The target was an isochorismatase-like domain-containing protein from Vagococcus.

Target sequence: MLQDALIVIDLQRGVHTLEAPLYGLNKVIKGVNDRIDLYREANKAIIFVQHFNETNLVKGSKPWELFSVLKNEPTDSYIDKDTANSFYNTTLLDVLKEKEINSIEFCGAQTEYCVDTAVRFAQGSGYSCYVTPGLHTTSDSELLAAEQIIAHHDNIWRNWFLNN

Starting minibinder sequence: QEEEEEQEIENQLFFDLIEVVVYEEMKKLGSSGSGASPSSPSSFSPSSIRHLMPNLSPETLEKLMKIYARELEQ

The two are predicted to dock like this:
């Protein structure tokens, strides 16, 4: 069902490239937008996290922007980060406390980096954590196909980290 | 109807991808060119984008060029 907040991680134009395309991104975005609609209609918090760096995701550049098709609105919360950890040196924890959030649904990219980090850190910080299957993704690595990485993390999270 | 929505999302994601490709190519041209700042958008043309993305339909390319021109005019 719905949690206190939906956190959408790093669904930014520059994360999906010709060299490293995100697996099944059109279906992930559709599912994320469907969740956004539900959270918005229920007047629940929606938080977008955007990664920045000084190379391919320069803050304010076209690659740094969220995908144009995402249903974000100016009244949603926005968090900028420059590490894999959405909580590290950001205002995310402050926003969660201010809004009295105790349960969080995570989605976004990349599964094994920023999404995994957010799930584990939030659980370790006392939040009830939820991930809907099919709403996170990544690119192929040298060792593993994206689909394997996604399924592997779904299994770990379900068994050890999520409050399902 | 769901297929139509998924197709629209795919089309929009494709536009985003091409826009990033154009952005990165404009940075390279400015960086590797005469050493001057990127010149006017007139040095970047529909044929350049079509050359990079030859599989694009004329309709899709036109939409991408409209996005590109608007971003450069700002």
């Amino acid at each position: 069902m719905l949690q206190d907040a939906l956190i959408v991680i790093d669904l930014q134009r520059g994360v999906h490239t010709l060299e490293a395309p995100l697996y099944g991104l059109n279906k992930v975005i559709k599912g994320v937008n469907d969740r956004i609609d539900l959270y918005r209609e229920a007047n629940k918090a929606i938080i977008f996290v955007q990664h920045f760096n000084e190379t391919n995701l320069v803050k304010g550049s076209k690659p740094w922007e969220l995908f144009s098709v995402l249903k974000n609105e100016p009244t949603d919360s926005y968090i900028d980060k420059d590490t894999a950890n959405s909580f590290y040196n950001t205002t995310l924890l402050d926003v969660l406390k201010e809004k009295e959030i105790n349960s969080i649904e995570f989605c976004g990219a990349q599964t094994e980096y920023c999404v995994d980090t957010a799930v584990r850190f939030a659980q370790g910080s006392g939040y009830s954590c939820y991930v809907t299957p099919g709403l996170h993704t990544t690119s192929d690595s040298e060792l593993l196909a994206a689909e394997q990485i996604i399924a592997h993390h779904d299994n770990i999270w379900r068994n050890w980290f999520l409050n399902n | 109807q769901e297929e139509e929505e998924e197709q629209e999302i795919e089309n929009q994601l494709f536009f985003d991808l091409i826009e990033v490709v154009v952005y990165e190519e404009m940075k390279k041209l400015g960086s590797s060119g005469s050493g001057a700042s990127p010149s006017s958008p007139s040095s970047f043309s529909p044929s350049s984008i079509r050359h990079l993305m030859p599989n694009l339909s004329p309709e899709t390319l036109e939409k991408l060029m409209k996005i590109y021109a608007r971003e450069l005019e700002q």

All structures and binding effects were computed rather than measured, and experiments might show otherwise.

With p.Gln12Arg and p.Glu71Asn in the binder, the complex was predicted to be about as stable as before. On helix 1, Arg12 kept the glutamine's contact with target Val69 and added a hydrogen bond to the backbone of target Ser68. On helix 3, Asn71 only grazed the target, where Glu71 had made no lasting contact. The starting design remained the parent sequence, the best so far and the basis for further substitutions.

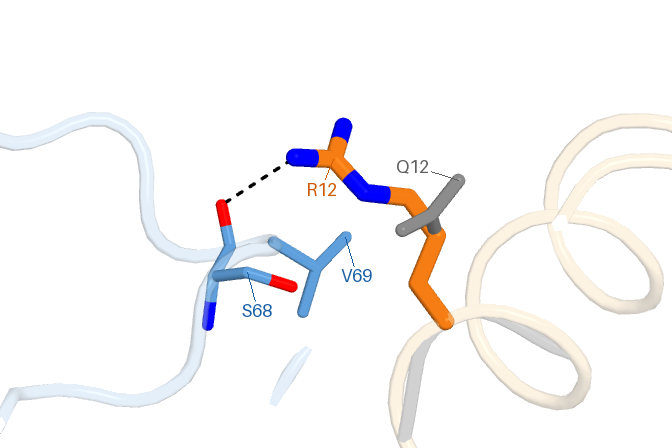
Binder substitution p.Gln12Arg with target Ser68 and Val69, showing the old side chain in gray, the new one in orange and target residues in blue. These views use one predicted model apiece and draw its polar contacts as dashes; the text counts only contacts that most of the models share.

The combination of p.Asp16Glu and p.Tyr23Asn was classified as reducing predicted affinity. The longer Glu16 preserved hydrogen bonding to target Ser68 but lost the salt bridge to target Arg13. Binder Tyr23 had rested against target Ser61, Lys62 and Pro63, a patch that the small, polar asparagine did not engage. Either loss could have been responsible, and the variant was discarded.

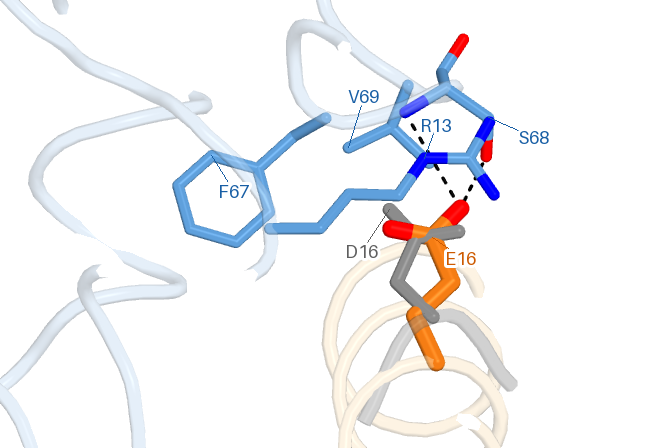
Binder substitution p.Asp16Glu with target Arg13, Phe67, Ser68 and Val69.

In the model, p.Glu2Lys left the binder about as sticky toward the target as before. Reversing the charge removed a salt bridge to target Lys30, although the side chains still touched. This ion pair at the tip of helix 1 therefore seemed to contribute little, and the parent sequence was kept.

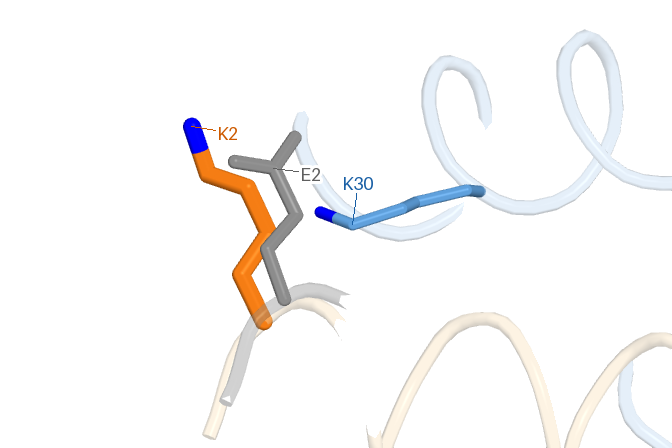
Binder substitution p.Glu2Lys beside target Lys30.

The variant carrying p.Lys27Val and p.Ser31Leu was predicted to bind about as well as the parent sequence. Binder Lys27 had only brushed target Thr55, and valine made no steady contact in its place. Loop position 31 stayed out of the interface with either side chain. Neither substitution was retained.

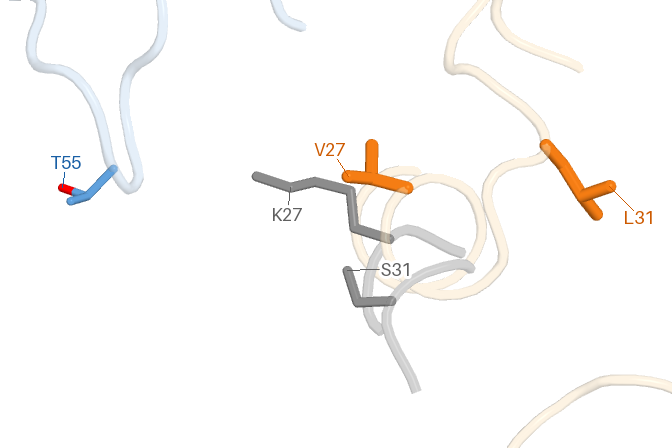
Binder substitutions p.Lys27Val and p.Ser31Leu with target Thr55.

When the binder acquired p.Ile9Trp and p.Glu19Asp, the modelled complex became less stable. Trp9 lay against target Asn26, Ile29, Lys30 and Val69, just as isoleucine had. The shorter Asp19 kept the salt bridge to target Arg13 but lost that to target Lys62. A poorer fit of the bulky indole and the missing ion pair were both possible causes, and the variant was set aside.

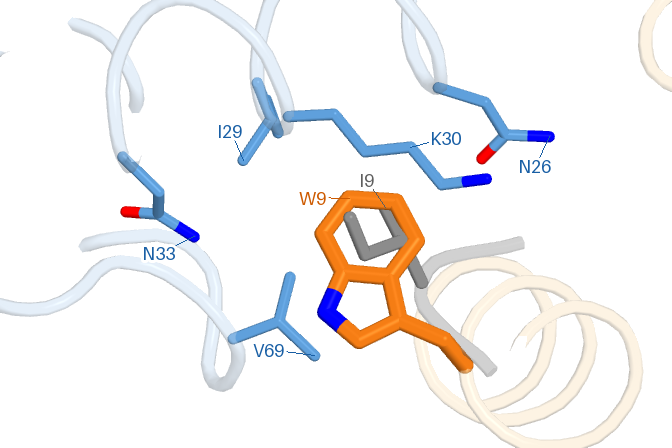
Binder substitution p.Ile9Trp among target Asn26, Ile29, Lys30, Asn33 and Val69.

The substitution p.Glu19Gln was classified as neutral for predicted affinity and was not kept. The uncharged amide gave up the salt bridges to target Arg13 and Lys62 while still touching the latter, and binder Lys27 gained a hydrogen bond to the backbone of target Thr55. The charge thus appeared dispensable, which pointed to tryptophan as the likelier liability in the preceding variant.

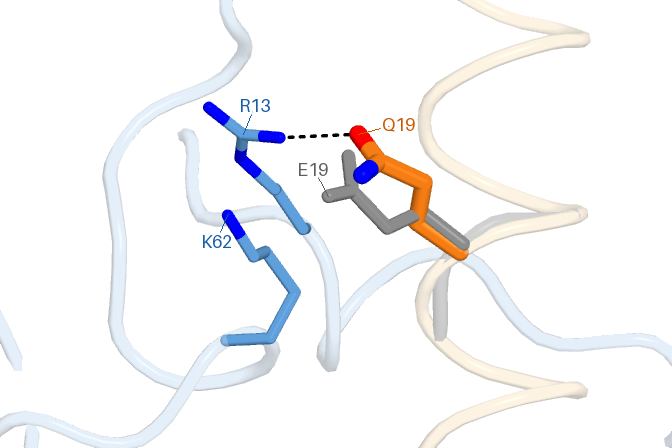
Binder substitution p.Glu19Gln with target Arg13 and Lys62.

Together, p.Leu13Val and p.Glu71Gln rendered the binder stickier toward the target in the model. Binder Leu13 had touched target Leu25, Asn26, Ile29, Phe67 and Val69, of which the smaller valine reached only Leu25. Gln71, whose amide can donate hydrogen bonds as a carboxylate cannot, bonded to the backbone of target Leu22 and Leu25. Binder Leu17 and Gln74 also gained contacts with target His16 and Tyr23, respectively. Less bulk on helix 1 may have complemented a new anchor on helix 3, although this variant could not separate the effects. Both substitutions entered the parent sequence.

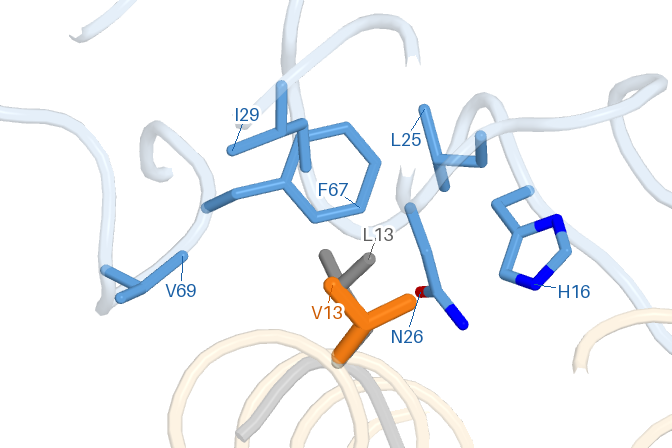
Binder substitution p.Leu13Val among target His16, Leu25, Asn26, Ile29, Phe67 and Val69.

The p.Val13Ile variant was predicted to bind worse than this new parent sequence. Isoleucine reached target Asn26 and Ile29 in addition to Leu25, but binder Leu17 lost its contact with target His16. That contact had also been absent from the starting design, suggesting that a larger residue at position 13 could hinder the seating of its neighbours even while touching more of the target. Valine was retained.

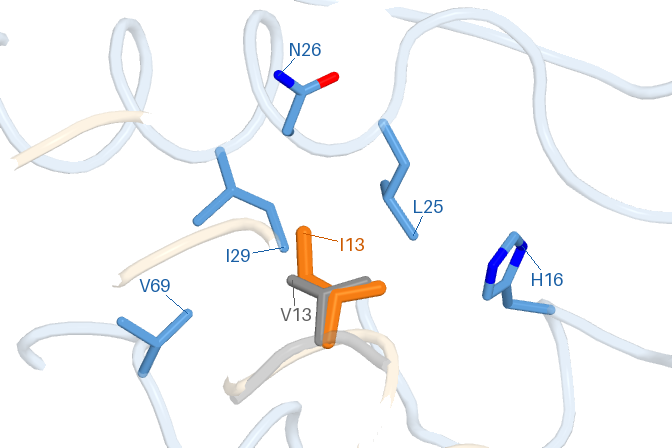
Binder substitution p.Val13Ile with target His16, Leu25, Asn26, Ile29 and Val69.

With p.Ile9Leu and p.Asp16Leu, the complex was predicted to be far less stable. Leu9 held on to target Lys30 but no longer met target Asn26, Ile29 or Val69. Leu16 still touched target Phe67 but, lacking a carboxylate, forfeited the salt bridge to target Arg13 and the hydrogen bonds to target Ser68. The simultaneous loss of hydrophobic packing and a polar anchor plausibly explained the large decline, and both substitutions were rejected.

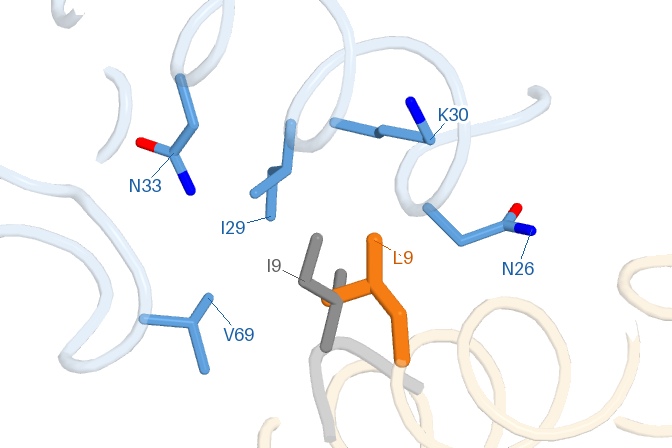
Binder substitution p.Ile9Leu among target Asn26, Ile29, Lys30, Asn33 and Val69.

For p.Glu24Asp, the computed effect on affinity was neutral. Binder Glu24 had only skimmed target Asn56 and Pro63, so little was apparently lost when the shorter aspartate ceased to reach them. The parent sequence was unchanged.

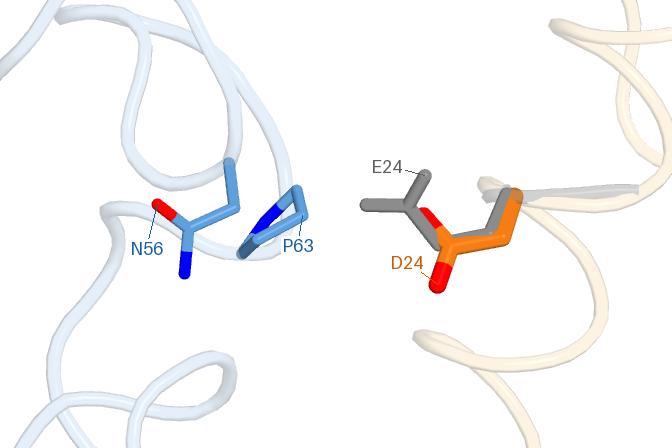
Binder substitution p.Glu24Asp with target Asn56 and Pro63.

In the model, p.Gln71Met made the binder less sticky toward the target. Methionine is similar in length to glutamine but has no amide, and it exchanged the hydrogen bonds to the backbone of target Leu22 and Leu25 for glancing contact with target His16 and Asn26. This single substitution supported a role for those bonds, and Gln71 was kept.

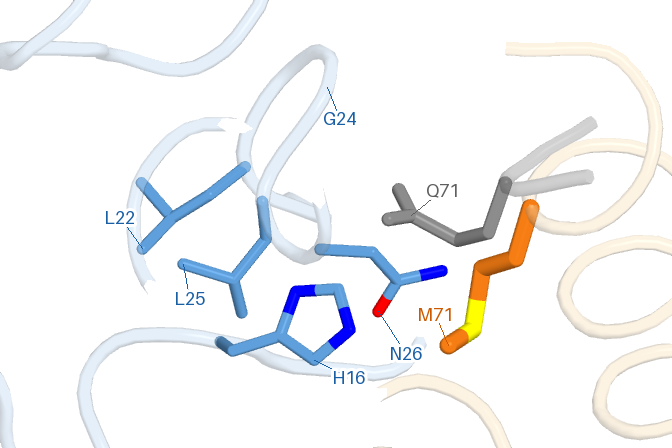
Binder substitution p.Gln71Met with target His16, Leu22, Gly24, Leu25 and Asn26.

The variant combining p.Ile9Tyr and p.Leu17Val was predicted to bind far worse and was discarded. Tyr9 formed a hydrogen bond to target Asn33 but lost the isoleucine's contact with target Asn26. Binder Leu17 had nestled against target His16 and Thr17, whereas the shorter valine scarcely reached the surface. Excess bulk at position 9, insufficient reach at position 17, or both could have caused the decline.

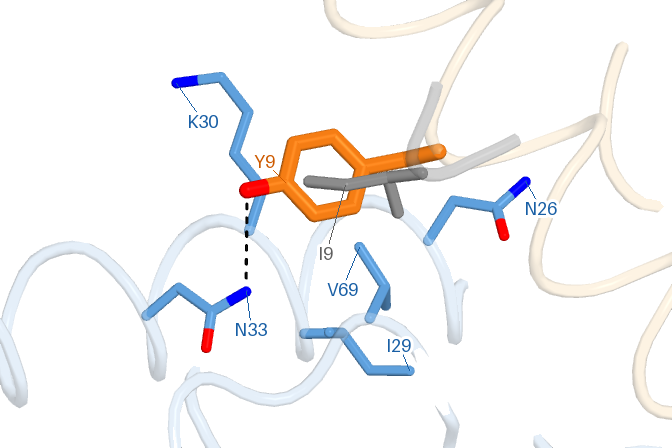
Binder substitution p.Ile9Tyr among target Asn26, Ile29, Lys30, Asn33 and Val69.

Once the binder carried p.Lys63His and p.Gln71Asn, the computed complex was less stable. His63 lay against target Leu18 and hydrogen-bonded to its backbone, where lysine had made only slight contact. Asn71, however, lost the bonds to the backbone of target Leu22 and Leu25. Taken with the methionine result, this suggested that position 71 needed both an amide and the length of glutamine, though a cost from histidine was not excluded. Neither substitution was adopted.

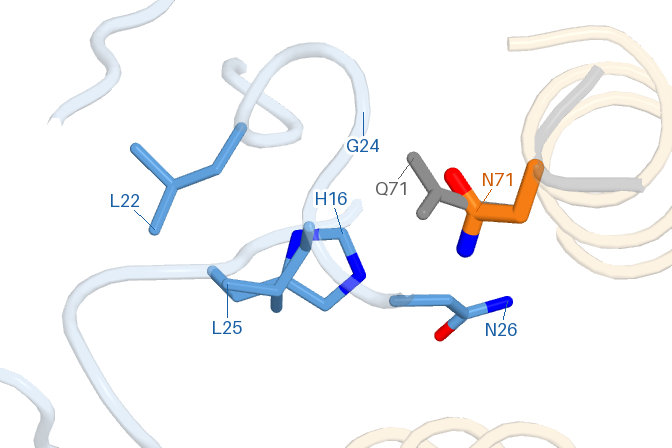
Binder substitution p.Gln71Asn with target His16, Leu22, Gly24, Leu25 and Asn26.

The substitution p.Phe44Ala was classified as enhancing predicted affinity. Neither side chain at this loop position made lasting contact with the target, and the only gain was a contact between binder Val20 and target Gly14. An indirect effect on the binder's conformation was conceivable, but the contacts offered no clear explanation. Ala44 was carried forward in the parent sequence.

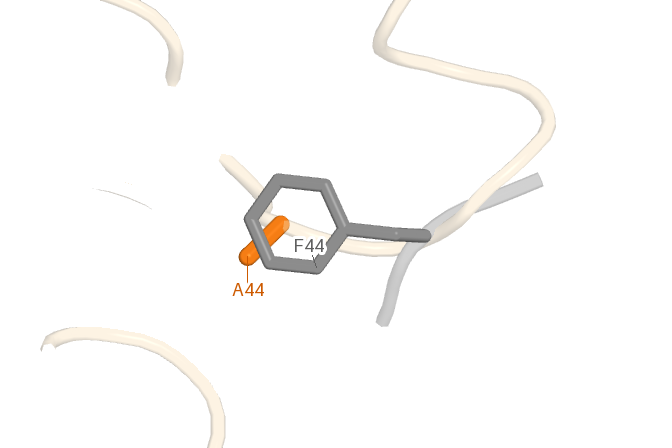
Binder substitution p.Phe44Ala, with the old binder laid onto the new pose and no target residue close enough to be drawn.

Introducing p.Glu8Arg and p.Glu10Asp left the modelled binder about as sticky as before. Position 8, previously out of contact, now brushed target Val69. Asp10 turned a marginal contact with target Asn26 into a hydrogen bond and formed a salt bridge with target Lys30. Binder Ile9 meanwhile lost its packing against target Asn26 and Ile29, perhaps offsetting these gains. The variant was not carried forward.

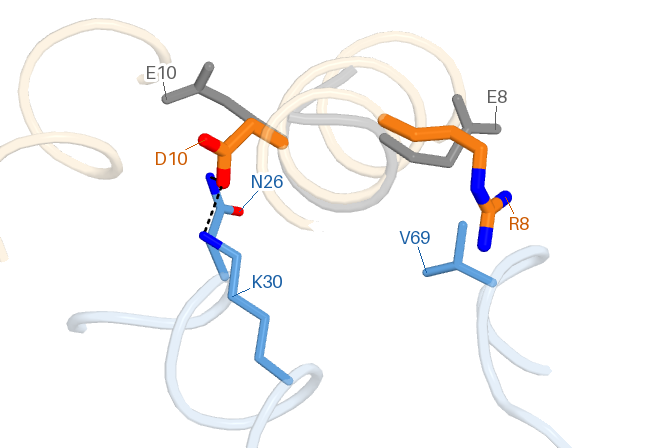
Binder substitutions p.Glu10Asp and p.Glu8Arg with target Asn26, Lys30 and Val69.

The variant with p.Val21Leu and p.Leu72Ala was predicted to bind far worse and was rejected. Leu21 touched target Leu18 as valine had, and position 72 had no steady target contact in either form. However, binder Val13 parted from target Leu25, and binder Leu17 from target Thr17. The larger Leu21 might have shifted helix 1, or Leu72 might have supported the binder's own fold, but the contacts did not distinguish these possibilities.

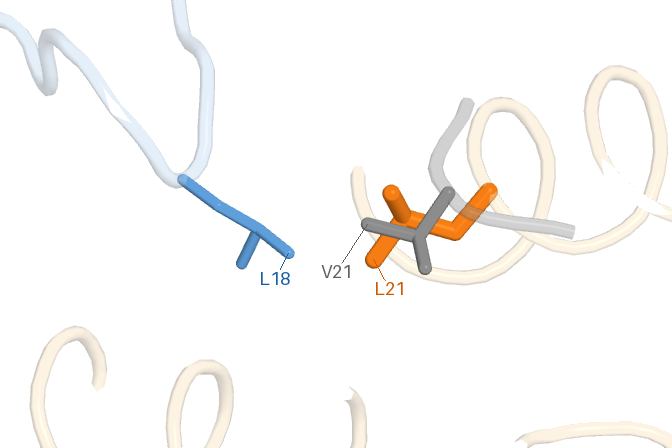
Binder substitution p.Val21Leu beside target Leu18.

With p.Ser31Leu alone, the complex was expected to be about as stable as before. As in the earlier paired variant, neither serine nor leucine engaged the target from this loop, and the parent sequence kept its serine.

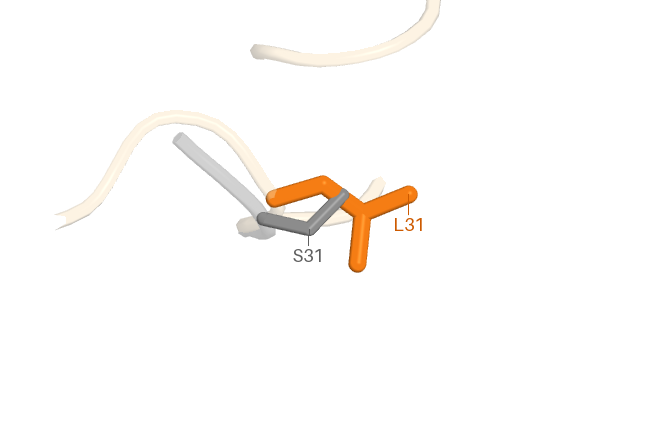
Binder substitution p.Ser31Leu, with no target residue close enough to be drawn.

The predicted classification of p.Glu6Leu was affinity-neutral. Leucine leaned on target Asn26 where glutamate had leaned on target Lys30. Binder Glu10 also gained contact with target Asn26, while binder Gln74 lost a backbone hydrogen bond to target Lys27. These exchanges appeared to balance, and the substitution was not kept.

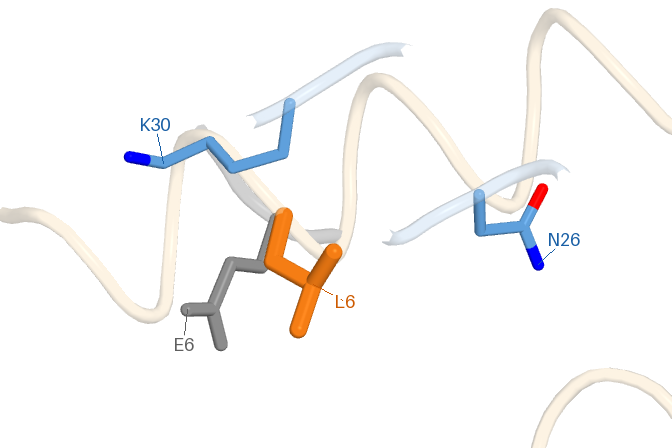
Binder substitution p.Glu6Leu with target Asn26 and Lys30.

In the model, p.Thr60Val made the binder neither appreciably more nor less sticky. Threonine and valine have similar shapes, and both only grazed target Leu18 from helix 3, so replacing a hydroxyl with a methyl probably buried little extra surface. The parent sequence stood.

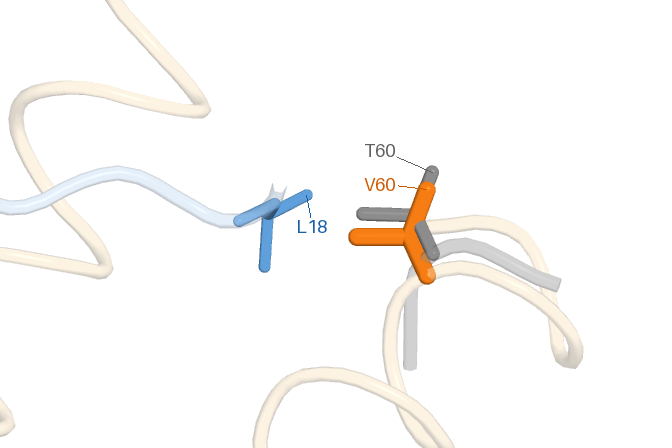
Binder substitution p.Thr60Val beside target Leu18.

The best design overall carried p.Leu13Val, p.Phe44Ala and p.Glu71Gln. It was predicted to bind far better than the starting design, and its interface was modelled with confidence.

Final sequence: QEEEEEQEIENQVFFDLIEVVVYEEMKKLGSSGSGASPSSPSSASPSSIRHLMPNLSPETLEKLMKIYARQLEQ

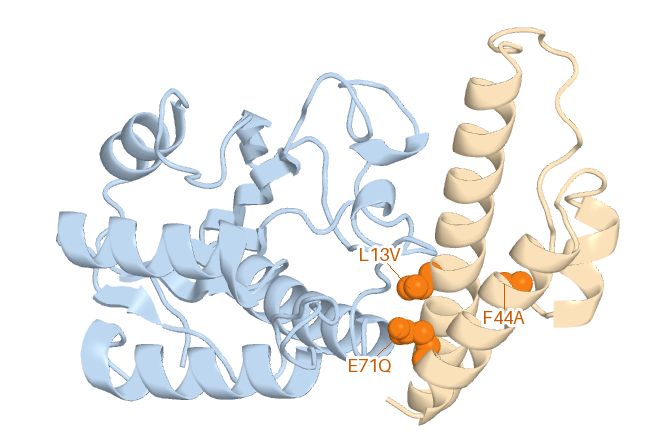
The whole final complex, with the target in pale blue, the binder in pale orange and the side chains that differ from the start as orange spheres.

Taken together, the predictions favored a binder whose helix 1 presented aliphatic side chains of closely matched size: Ile9 against target Asn26, Ile29, Lys30 and Val69, Val13 against target Leu25, Leu17 against target His16 and Thr17, Val20 against target Arg13, Gly14 and Pro63, and Val21 against target Leu18. Beside this stripe, the short carboxylate of binder Asp16 linked target Arg13 and Ser68, and the ring of binder Tyr23 covered target Ser61 to Pro63. On helix 3, binder Leu64 and Ile67 added hydrophobic contact with target Leu18, while Gln71 supplied an amide long enough to reach the backbone of target Leu22 and Leu25. Single substitutions supported the preferences for binder Val13, Gln71 and, for unclear reasons, Ala44. Those at positions 9, 16, 17, 21 and 23 rested on paired substitutions, and positions 20, 64 and 67 were not varied.

The predictions disfavored enlarging binder Val13 and shortening or removing the amide side chain of Gln71. With less certain attribution, they also argued against aromatic residues or leucine at position 9, replacing Asp16, trimming Leu17, Tyr23 or Leu72, and enlarging Val21. The charges at binder positions 2, 6 and 19 and the substitutions tested at peripheral positions 24, 31 and 60 mattered little, and additional contacts alone did not reliably improve predicted binding.